The target, an anti-sigma factor antagonist from Bacteroidota: MIDYFILNGETTTISLSGRLLSDNDLQAVSAEVEKLKNWKVILDLKDLSYINSSGIAFLVRILTRSRVNGGDTVICKVNSSLQKLFDITKMQDVFKIYDNQEDAIAHFK

The starting binder, a nanobody of 120 residues: QVQLVETGGGLVQAGGSLRLSCAASGNISRIINMGWFRQAPGKQRELVAAINRNDKTLYADSVKGRFTISRDNTKGSVYLQMNSLKPEDTAVYYCAALAVADDGYLEDYWGRGTQVTVSS

The predicted pose of the binder on its target:
């Protein structure tokens, strides 16, 4: 099961936690994401413990949706186990990835 | 519409404790998460703690282990128990809710804030 928080501000931070595995979890989060007004999106993955191919596709869909709405999506706080997966799948070629939230916010300045 | 009212702020000596309360009213069924933010003079407002409808919690690193957020499902209330307070915790504390507004979009709702002052 996945949990999420959406934090509004100059940017929108979406914190994902738990395990990003099921289509039901993805649809619930996707429904809330479609209600965003601010598409300068930061995905905070500090507490995301597991992700599969469907979860990766969901992150890319957020990126696509943000760009369609005139914004962008970046990632921050990838932990060491997800970093290895992101290296293998070349996610750094898709997303700008930052070590901390302050640098991610600076991307939009 | 969601209305938020904070109570429980005040003056306390370092090492002490305070409990903040936030009462939500109005369209509270549309709230997806609630939380506490704080703003010290001359600083930007920062997240302190948040809780979602599944009772999952999120804390700022600076308060983790000292502060506890909780909610009362029956009253639409959210609480922040603040232990081991430090002078650095001095700020105005705001209750906030993220909810689906009447236009179908996510909106933030804010309380007026309550002052917490921690003396050395």
């Amino acid at each position: 099961m996945i949990d999420y928080f959406i934090l509004n501000g100059e940017t929108t931070t979406i914190s994902l936690s738990g395990r990003l595995l099921s289509d039901n979890d993805l649809q619930a989060v996707s429904a809330e994401v479609e209600k965003l007004k601010n598409w300068k999106v930061i995905l905070d993955l500090k507490d995301l413990s597991y992700i599969n191919s469907s979860g990766i596709a969901f992150l890319v869909r957020i990126l696509t949706r943000s760009r369609v709405n005139g914004g962008d999506t970046v990632i921050c706080k990838v932990n060491s186990s997800l970093q290895k997966l992101f290296d293998i799948t070349k996610m750094q070629d898709v997303f700008k990835i930052y070590d901390n939230q302050e640098d991610a916010i600076a991307h939009f300045k | 519409q969601v209305q938020l009212v904070e109570t429980g702020g005040g003056l306390v000596q370092a090492g002490g404790s305070l409990r903040l309360s936030c009462a939500a009213s109005g369209n509270i069924s549309r709230i997806i998460n609630m939380g506490w933010f704080r703003q010290a003079p001359g600083k930007q407002r920062e997240l302190v703690a948040a809780i979602n409808r599944n009772d999952k919690t999120l804390y700022a690193d600076s308060v983790k282990g000292r502060f506890t957020i909780s909610r009362d499902n029956t009253k639409g209330s959210v609480y922040l128990q603040m232990n081991s307070l430090k002078p650095e915790d001095t700020a105005v504390y705001y209750c906030a809710a993220l909810a689906v507004a009447d236009d179908g979009y996510l909106e933030d709702y804010w309380g007026r804030g309550t002052q917490v002052t921690v003396s050395s």

The site combined a strand near the target's N-terminus (Asp3, Phe5, Ile6), the loop residue Asn8, and a charged patch around a helix end (Glu32, Lys35, Lys37). Residues are numbered sequentially along each chain, not by an antibody scheme. All structures here were modelled, and effects on binding were predicted from those models rather than measured.

At the start, the binder's Asn33, Ala50, Asn52 and Leu58 gathered around the target's Phe5, while CDR3 reached Ile6, Asn8, Lys35 and Lys37. Framework Asp61 formed a salt bridge with the target's Lys46. Each design was built on and compared with the template, meaning the best sequence so far.

With I32F+L98Q, predicted affinity fell sharply, and no reliable complex emerged. Ile32 in CDR1 had rested against the target's Glu32, and Leu98 in CDR3 against its Ile6. A polar glutamine may be a poor partner for that hydrocarbon side chain, although the added bulk at 32 could also have contributed.

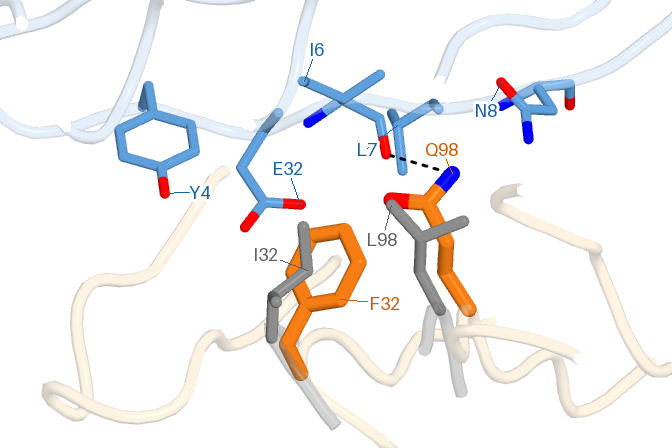
I32F+L98Q near the target's Ile6, Asn8 and Glu32, with old side chains in gray, new ones in orange and target residues in blue. Here and below, any dashes link polar atoms that lie close in one sampled model; the text counts only contacts that most of the models share.

I51H+G104F was predicted to diminish binding. Position 51 in CDR2 only grazed the target's Phe5, and position 104 in CDR3 its Lys35, both before and after. Elsewhere, the binder's Asn54 lost its hydrogen bond to Asp3 while Asn33 gained one to the Ile6 backbone, leaving no clear explanation.

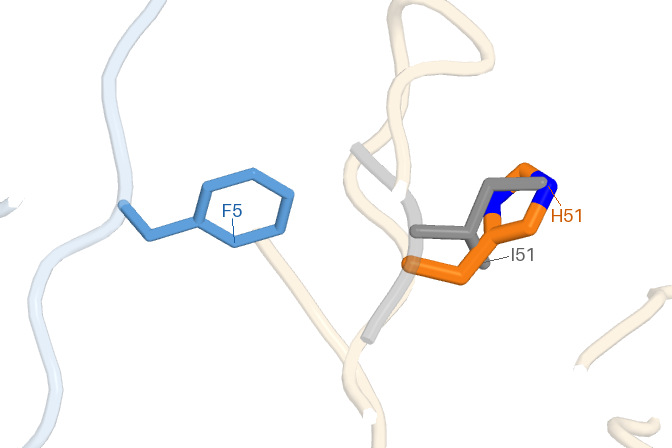
I51H beside the target's Phe5.

Computed binding went far down for T57W+L106N, which could not be placed on the target with confidence. Thr57 in CDR2 had been peripheral, but Leu106 in CDR3 had lain against the target's Lys35 and shared a backbone hydrogen bond with it. Asparagine keeps that backbone but offers less nonpolar surface to the lysine's carbon chain, one possible source of the loss.

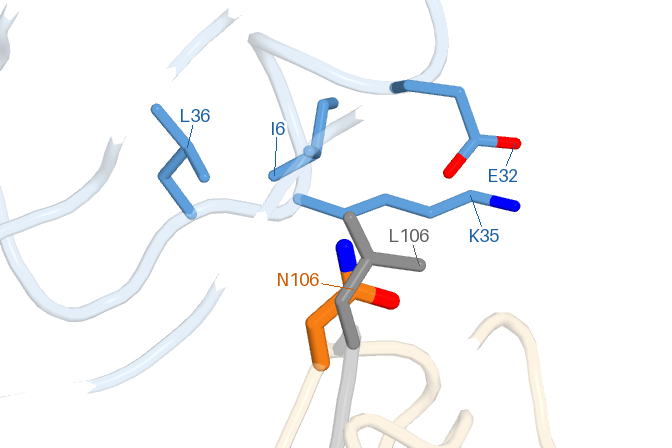
L106N among the target's Ile6, Glu32, Lys35 and Leu36.

N33Y+E107D brought a large fall in predicted affinity, again without a dependable model. Asn33 in CDR1 had contacted the target's Phe5, and Glu107 in CDR3 had formed a salt bridge with Lys37. Aspartate preserves the charge, whereas a tyrosine ring might overcrowd the cluster around Phe5.

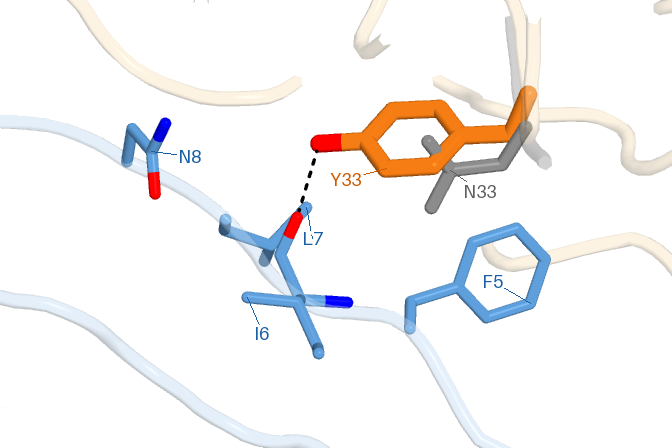
N33Y alongside the target's Phe5, Ile6, Leu7 and Asn8.

I51L+L106D was predicted to diminish binding greatly and left the binding mode uncertain. The exchange at 51 was conservative and at the fringe, so suspicion fell on 106. Aspartate there could attract the target's Lys35, but it would give up leucine's packing and bring a negative charge near the target's Glu32.

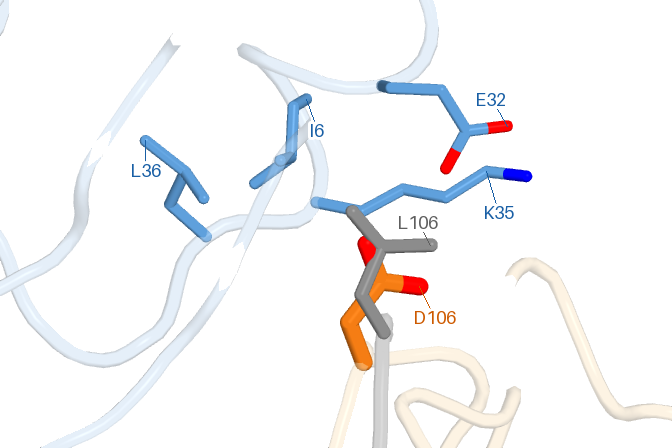
L106D with the target's Ile6, Glu32, Lys35 and Leu36.

L58I+E107D left computed binding essentially unchanged, so the template stayed. Isoleucine at 58 in CDR2 met the target's Phe5 as leucine had, and Asp107 kept the salt bridge to Lys37, although the Asn54 hydrogen bond to Asp3 disappeared. This tolerance of Asp107 suggested that Tyr33 had been the main difficulty in N33Y+E107D.

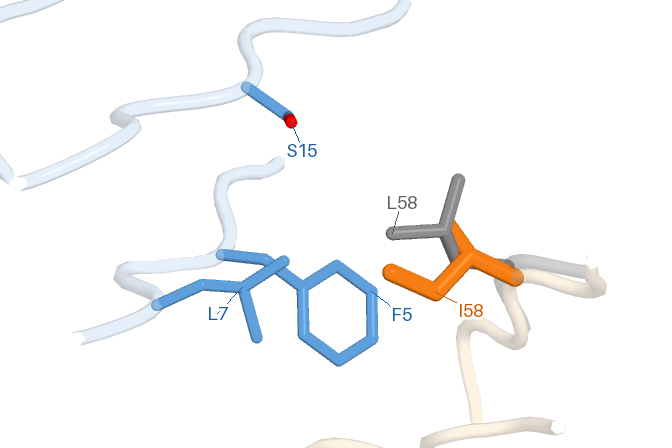
L58I near the target's Phe5, Leu7 and Ser15.

With L98F+E107D, predicted affinity rose substantially, and this design became the template. Where Leu98 had touched the target's Ile6, Phe98 lay against Leu7 and Asn8. Asp107 gave up the Lys37 salt bridge and made only light contact. Around them, the binder's Asn33 gained a hydrogen bond to the Ile6 backbone, framework Leu47 reached Leu7, and Arg53 paired with the target's Glu32. The broad phenyl ring plausibly seated the binder more fully along the strand. Since E107D had brought no gain in its other pairings, Phe98 was the likelier cause, though it was never tried alone.

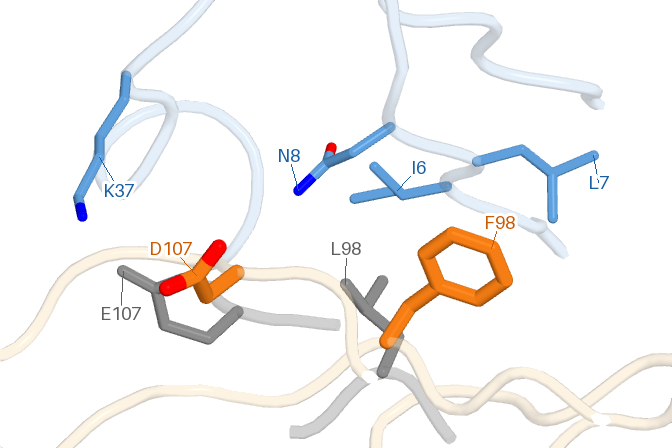
L98F+E107D with the target's Ile6, Leu7, Asn8 and Lys37.

I32K+L58K was predicted to boost binding further, and both substitutions joined Phe98 and Asp107 in the template. Lys58 retained leucine's contact with the target's Phe5, extended to Ser15 and formed a salt bridge with Asp44. Lysine suits such a spot because its carbon chain can cover a ring while its charged tip reaches an acid beyond. Lys32 looked less helpful, trading contact with the target's Glu32 for a place near the similarly charged Lys35. The binder's Asn33 added contact with Leu7, while the links from Arg53 to Glu32 and from Asn52 to Asp3 were lost. The new bridge may have outweighed these costs.

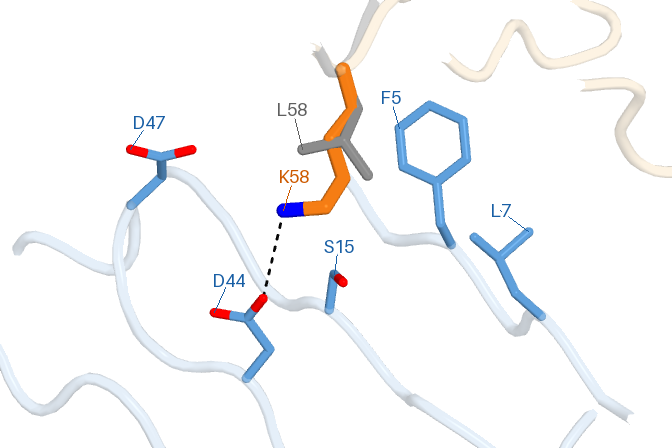
L58K with the target's Phe5, Leu7, Ser15, Asp44 and Asp47.

Computed binding dropped steeply with F98Y+D103L, and no trustworthy arrangement was found. Tyrosine added a hydroxyl to the ring that had packed against the target's Leu7 and Asn8, while leucine removed the CDR3 charge that had paired with Lys37. Either a poorly accommodated hydroxyl or the missing salt bridge could have been responsible.

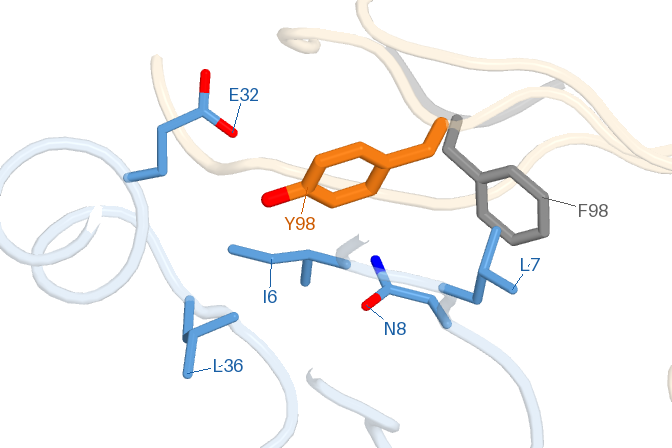
F98Y among the target's Ile6, Leu7, Asn8, Glu32 and Leu36.

For D103H+D108I, predicted affinity was far below the template's. His103 made no lasting contact in place of the Lys37 salt bridge, and Ile108 in CDR3 merely brushed the target's Asn8, against which aspartate had packed. The binder also lost Leu106's packing on Lys35 and a hydrogen bond from the Asp107 backbone to Asn8. Removing both acids seemed to loosen the loop as a whole.

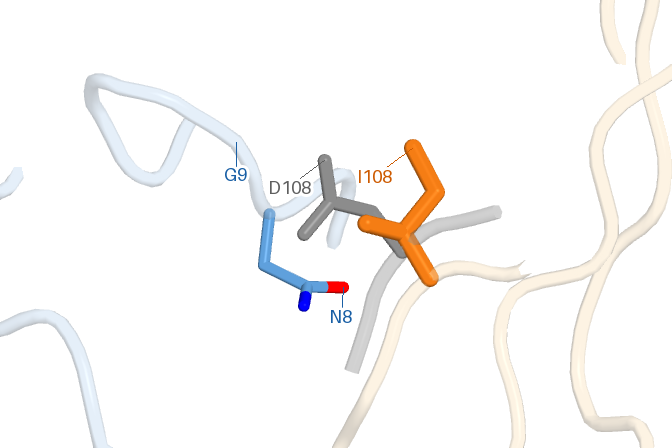
D108I beside the target's Asn8 and Gly9.

K32Y+G104F was predicted to diminish binding markedly. Yet Tyr32 escaped the repulsion from the target's Lys35, packed against Ile6 and hydrogen-bonded to Asn8, while Phe104 hardly engaged the target. These contacts did not account for the result. Both designs containing G104F lost ground, hinting that CDR3 relied on glycine's flexibility.

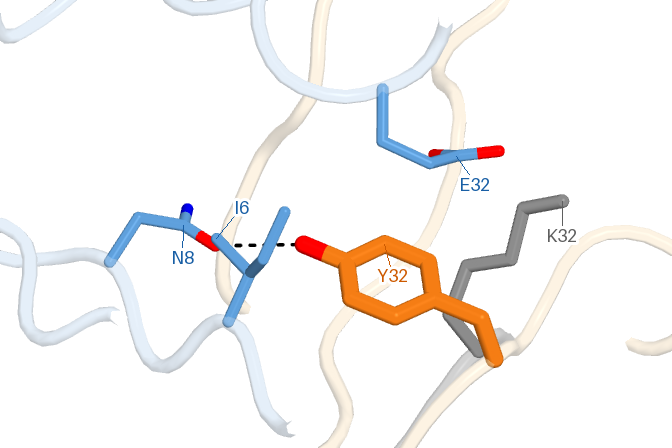
K32Y near the target's Ile6, Asn8 and Glu32.

N52W+D108Y sent computed binding far down and yielded no convincing complex. Asn52 in CDR2 had sat against the target's Phe5, and Asp108 against Asn8. Large rings may simply not fit where these small polar side chains had packed.

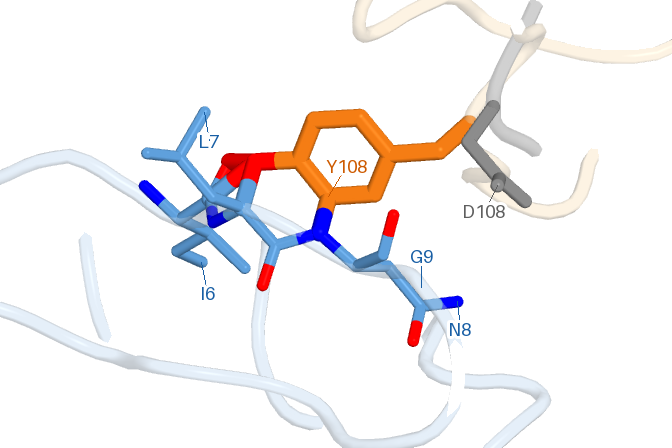
D108Y with the target's Ile6, Leu7, Asn8 and Gly9.

Predicted affinity fell a long way with F98I+L106I. Ile98 still reached the target's Leu7 and Asn8, and Ile106 kept the packing and backbone bond with Lys35 while also touching Glu32. However, Asn33 lost contact with Leu7, and the Asp107 backbone lost its bond to Asn8. Isoleucine branches close to the backbone and may have fitted less snugly, so hydrophobicity alone seemed insufficient.

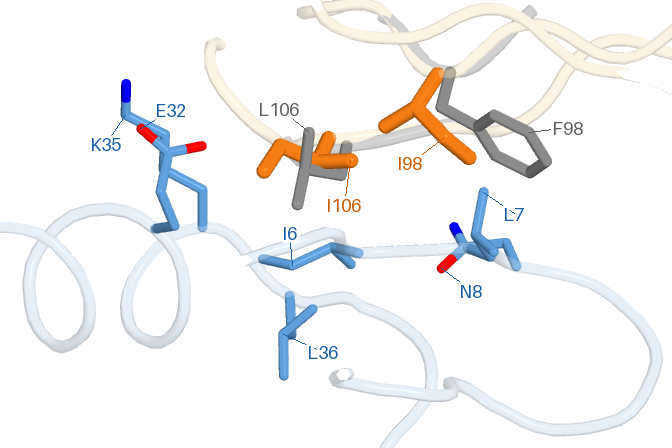
F98I+L106I among the target's Ile6, Leu7, Asn8, Glu32 and Lys35.

I51V+L106P was predicted to diminish binding severely. Val51 remained marginal. Proline has no backbone NH, and Pro106 lost the backbone bond to the target's Lys35, though it still packed there and gained a hydrogen bond with Lys37. Asn33 also lost its bond to the Ile6 backbone. The interface appeared to shift, and a new salt bridge from the binder's Lys32 to the target's Glu32 did not compensate.

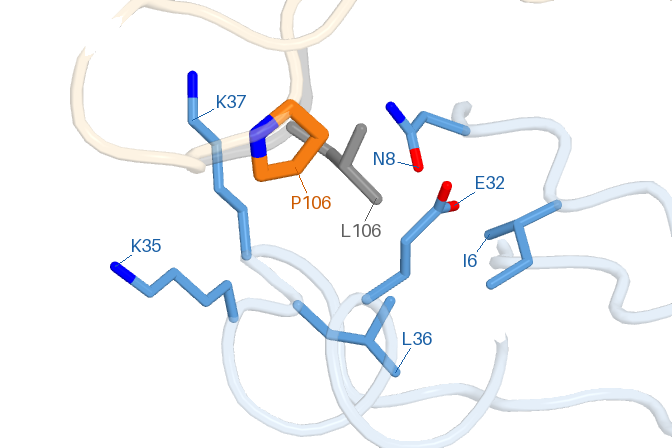
L106P with the target's Ile6, Glu32, Lys35, Leu36 and Lys37.

Computed binding held roughly level with T57K+Y105R, which was not carried forward. Position 57 stayed at the margin of the target's Phe5, and Arg105 in CDR3 lay against Lys35 and Lys37 just as tyrosine had. A long side chain with a flat end apparently served here even when positively charged.

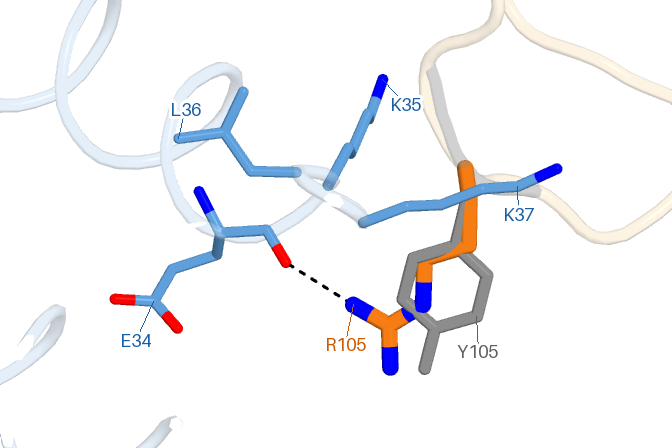
Y105R beside the target's Glu34, Lys35, Leu36 and Lys37.

With Y59R+L106K, predicted affinity fell. Tyr59 in CDR2 had skimmed the target's Lys46, whereas arginine found no stable partner. Lys106 kept both interactions with Lys35 and added packing on Ile6 and a salt bridge to the target's Glu32. Those gains left the decline unexplained, though both new positive charges were introduced near target lysines.

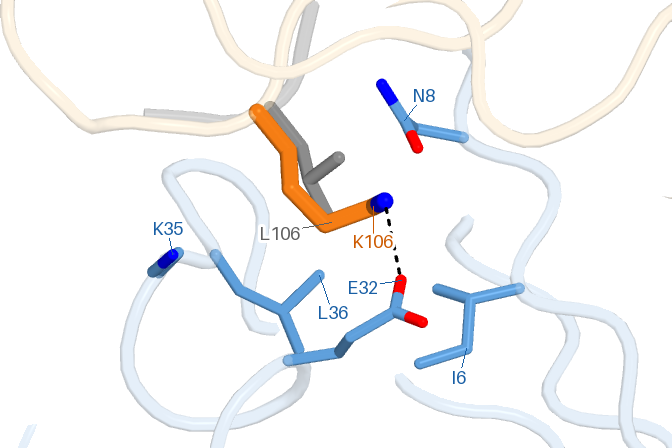
L106K among the target's Ile6, Asn8, Glu32, Lys35 and Leu36.

The best design overall carried I32K+L58K+L98F+E107D, with a confidently modelled interface and predicted binding far above that of the start.

Its sequence: QVQLVETGGGLVQAGGSLRLSCAASGNISRIKNMGWFRQAPGKQRELVAAINRNDKTKYADSVKGRFTISRDNTKGSVYLQMNSLKPEDTAVYYCAAFAVADDGYLDDYWGRGTQVTVSS

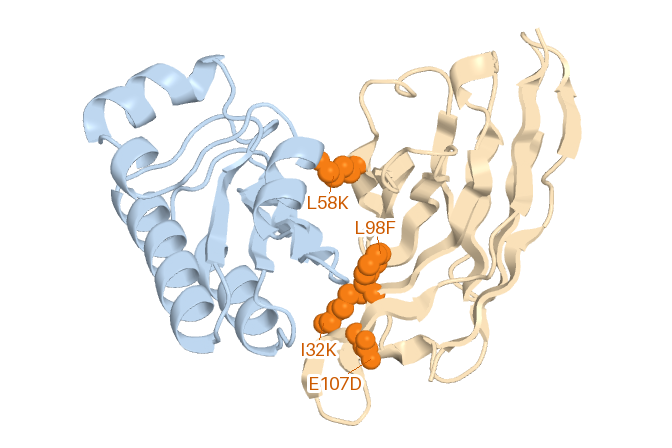
The whole final complex, with the target in pale blue, the binder in pale orange and the substituted side chains as orange spheres.

For this target, the predictions favored covering the strand from Phe5 toward Asn8 while holding the Lys35 and Lys37 patch with CDR3. On the binder, that meant phenylalanine at 98 against Leu7 and Asn8, lysine at 58 spanning Phe5 and Asp44, and small asparagines at 33 and 52. Within CDR3, they favored aspartate at 103 for Lys37, glycine at 104, leucine with its backbone bond to Lys35 at 106, and aspartate at 108 beside Asn8. Positions 105 and 107 were more forgiving, and the value of Lys32 remained uncertain.

The predictions argued against large rings at 33, 52, 104 and 108, against glutamine, tyrosine or isoleucine at 98, against removing the acid at 103, and against every replacement tried for Leu106. Because all substitutions came in pairs, these preferences for individual positions remain inferences.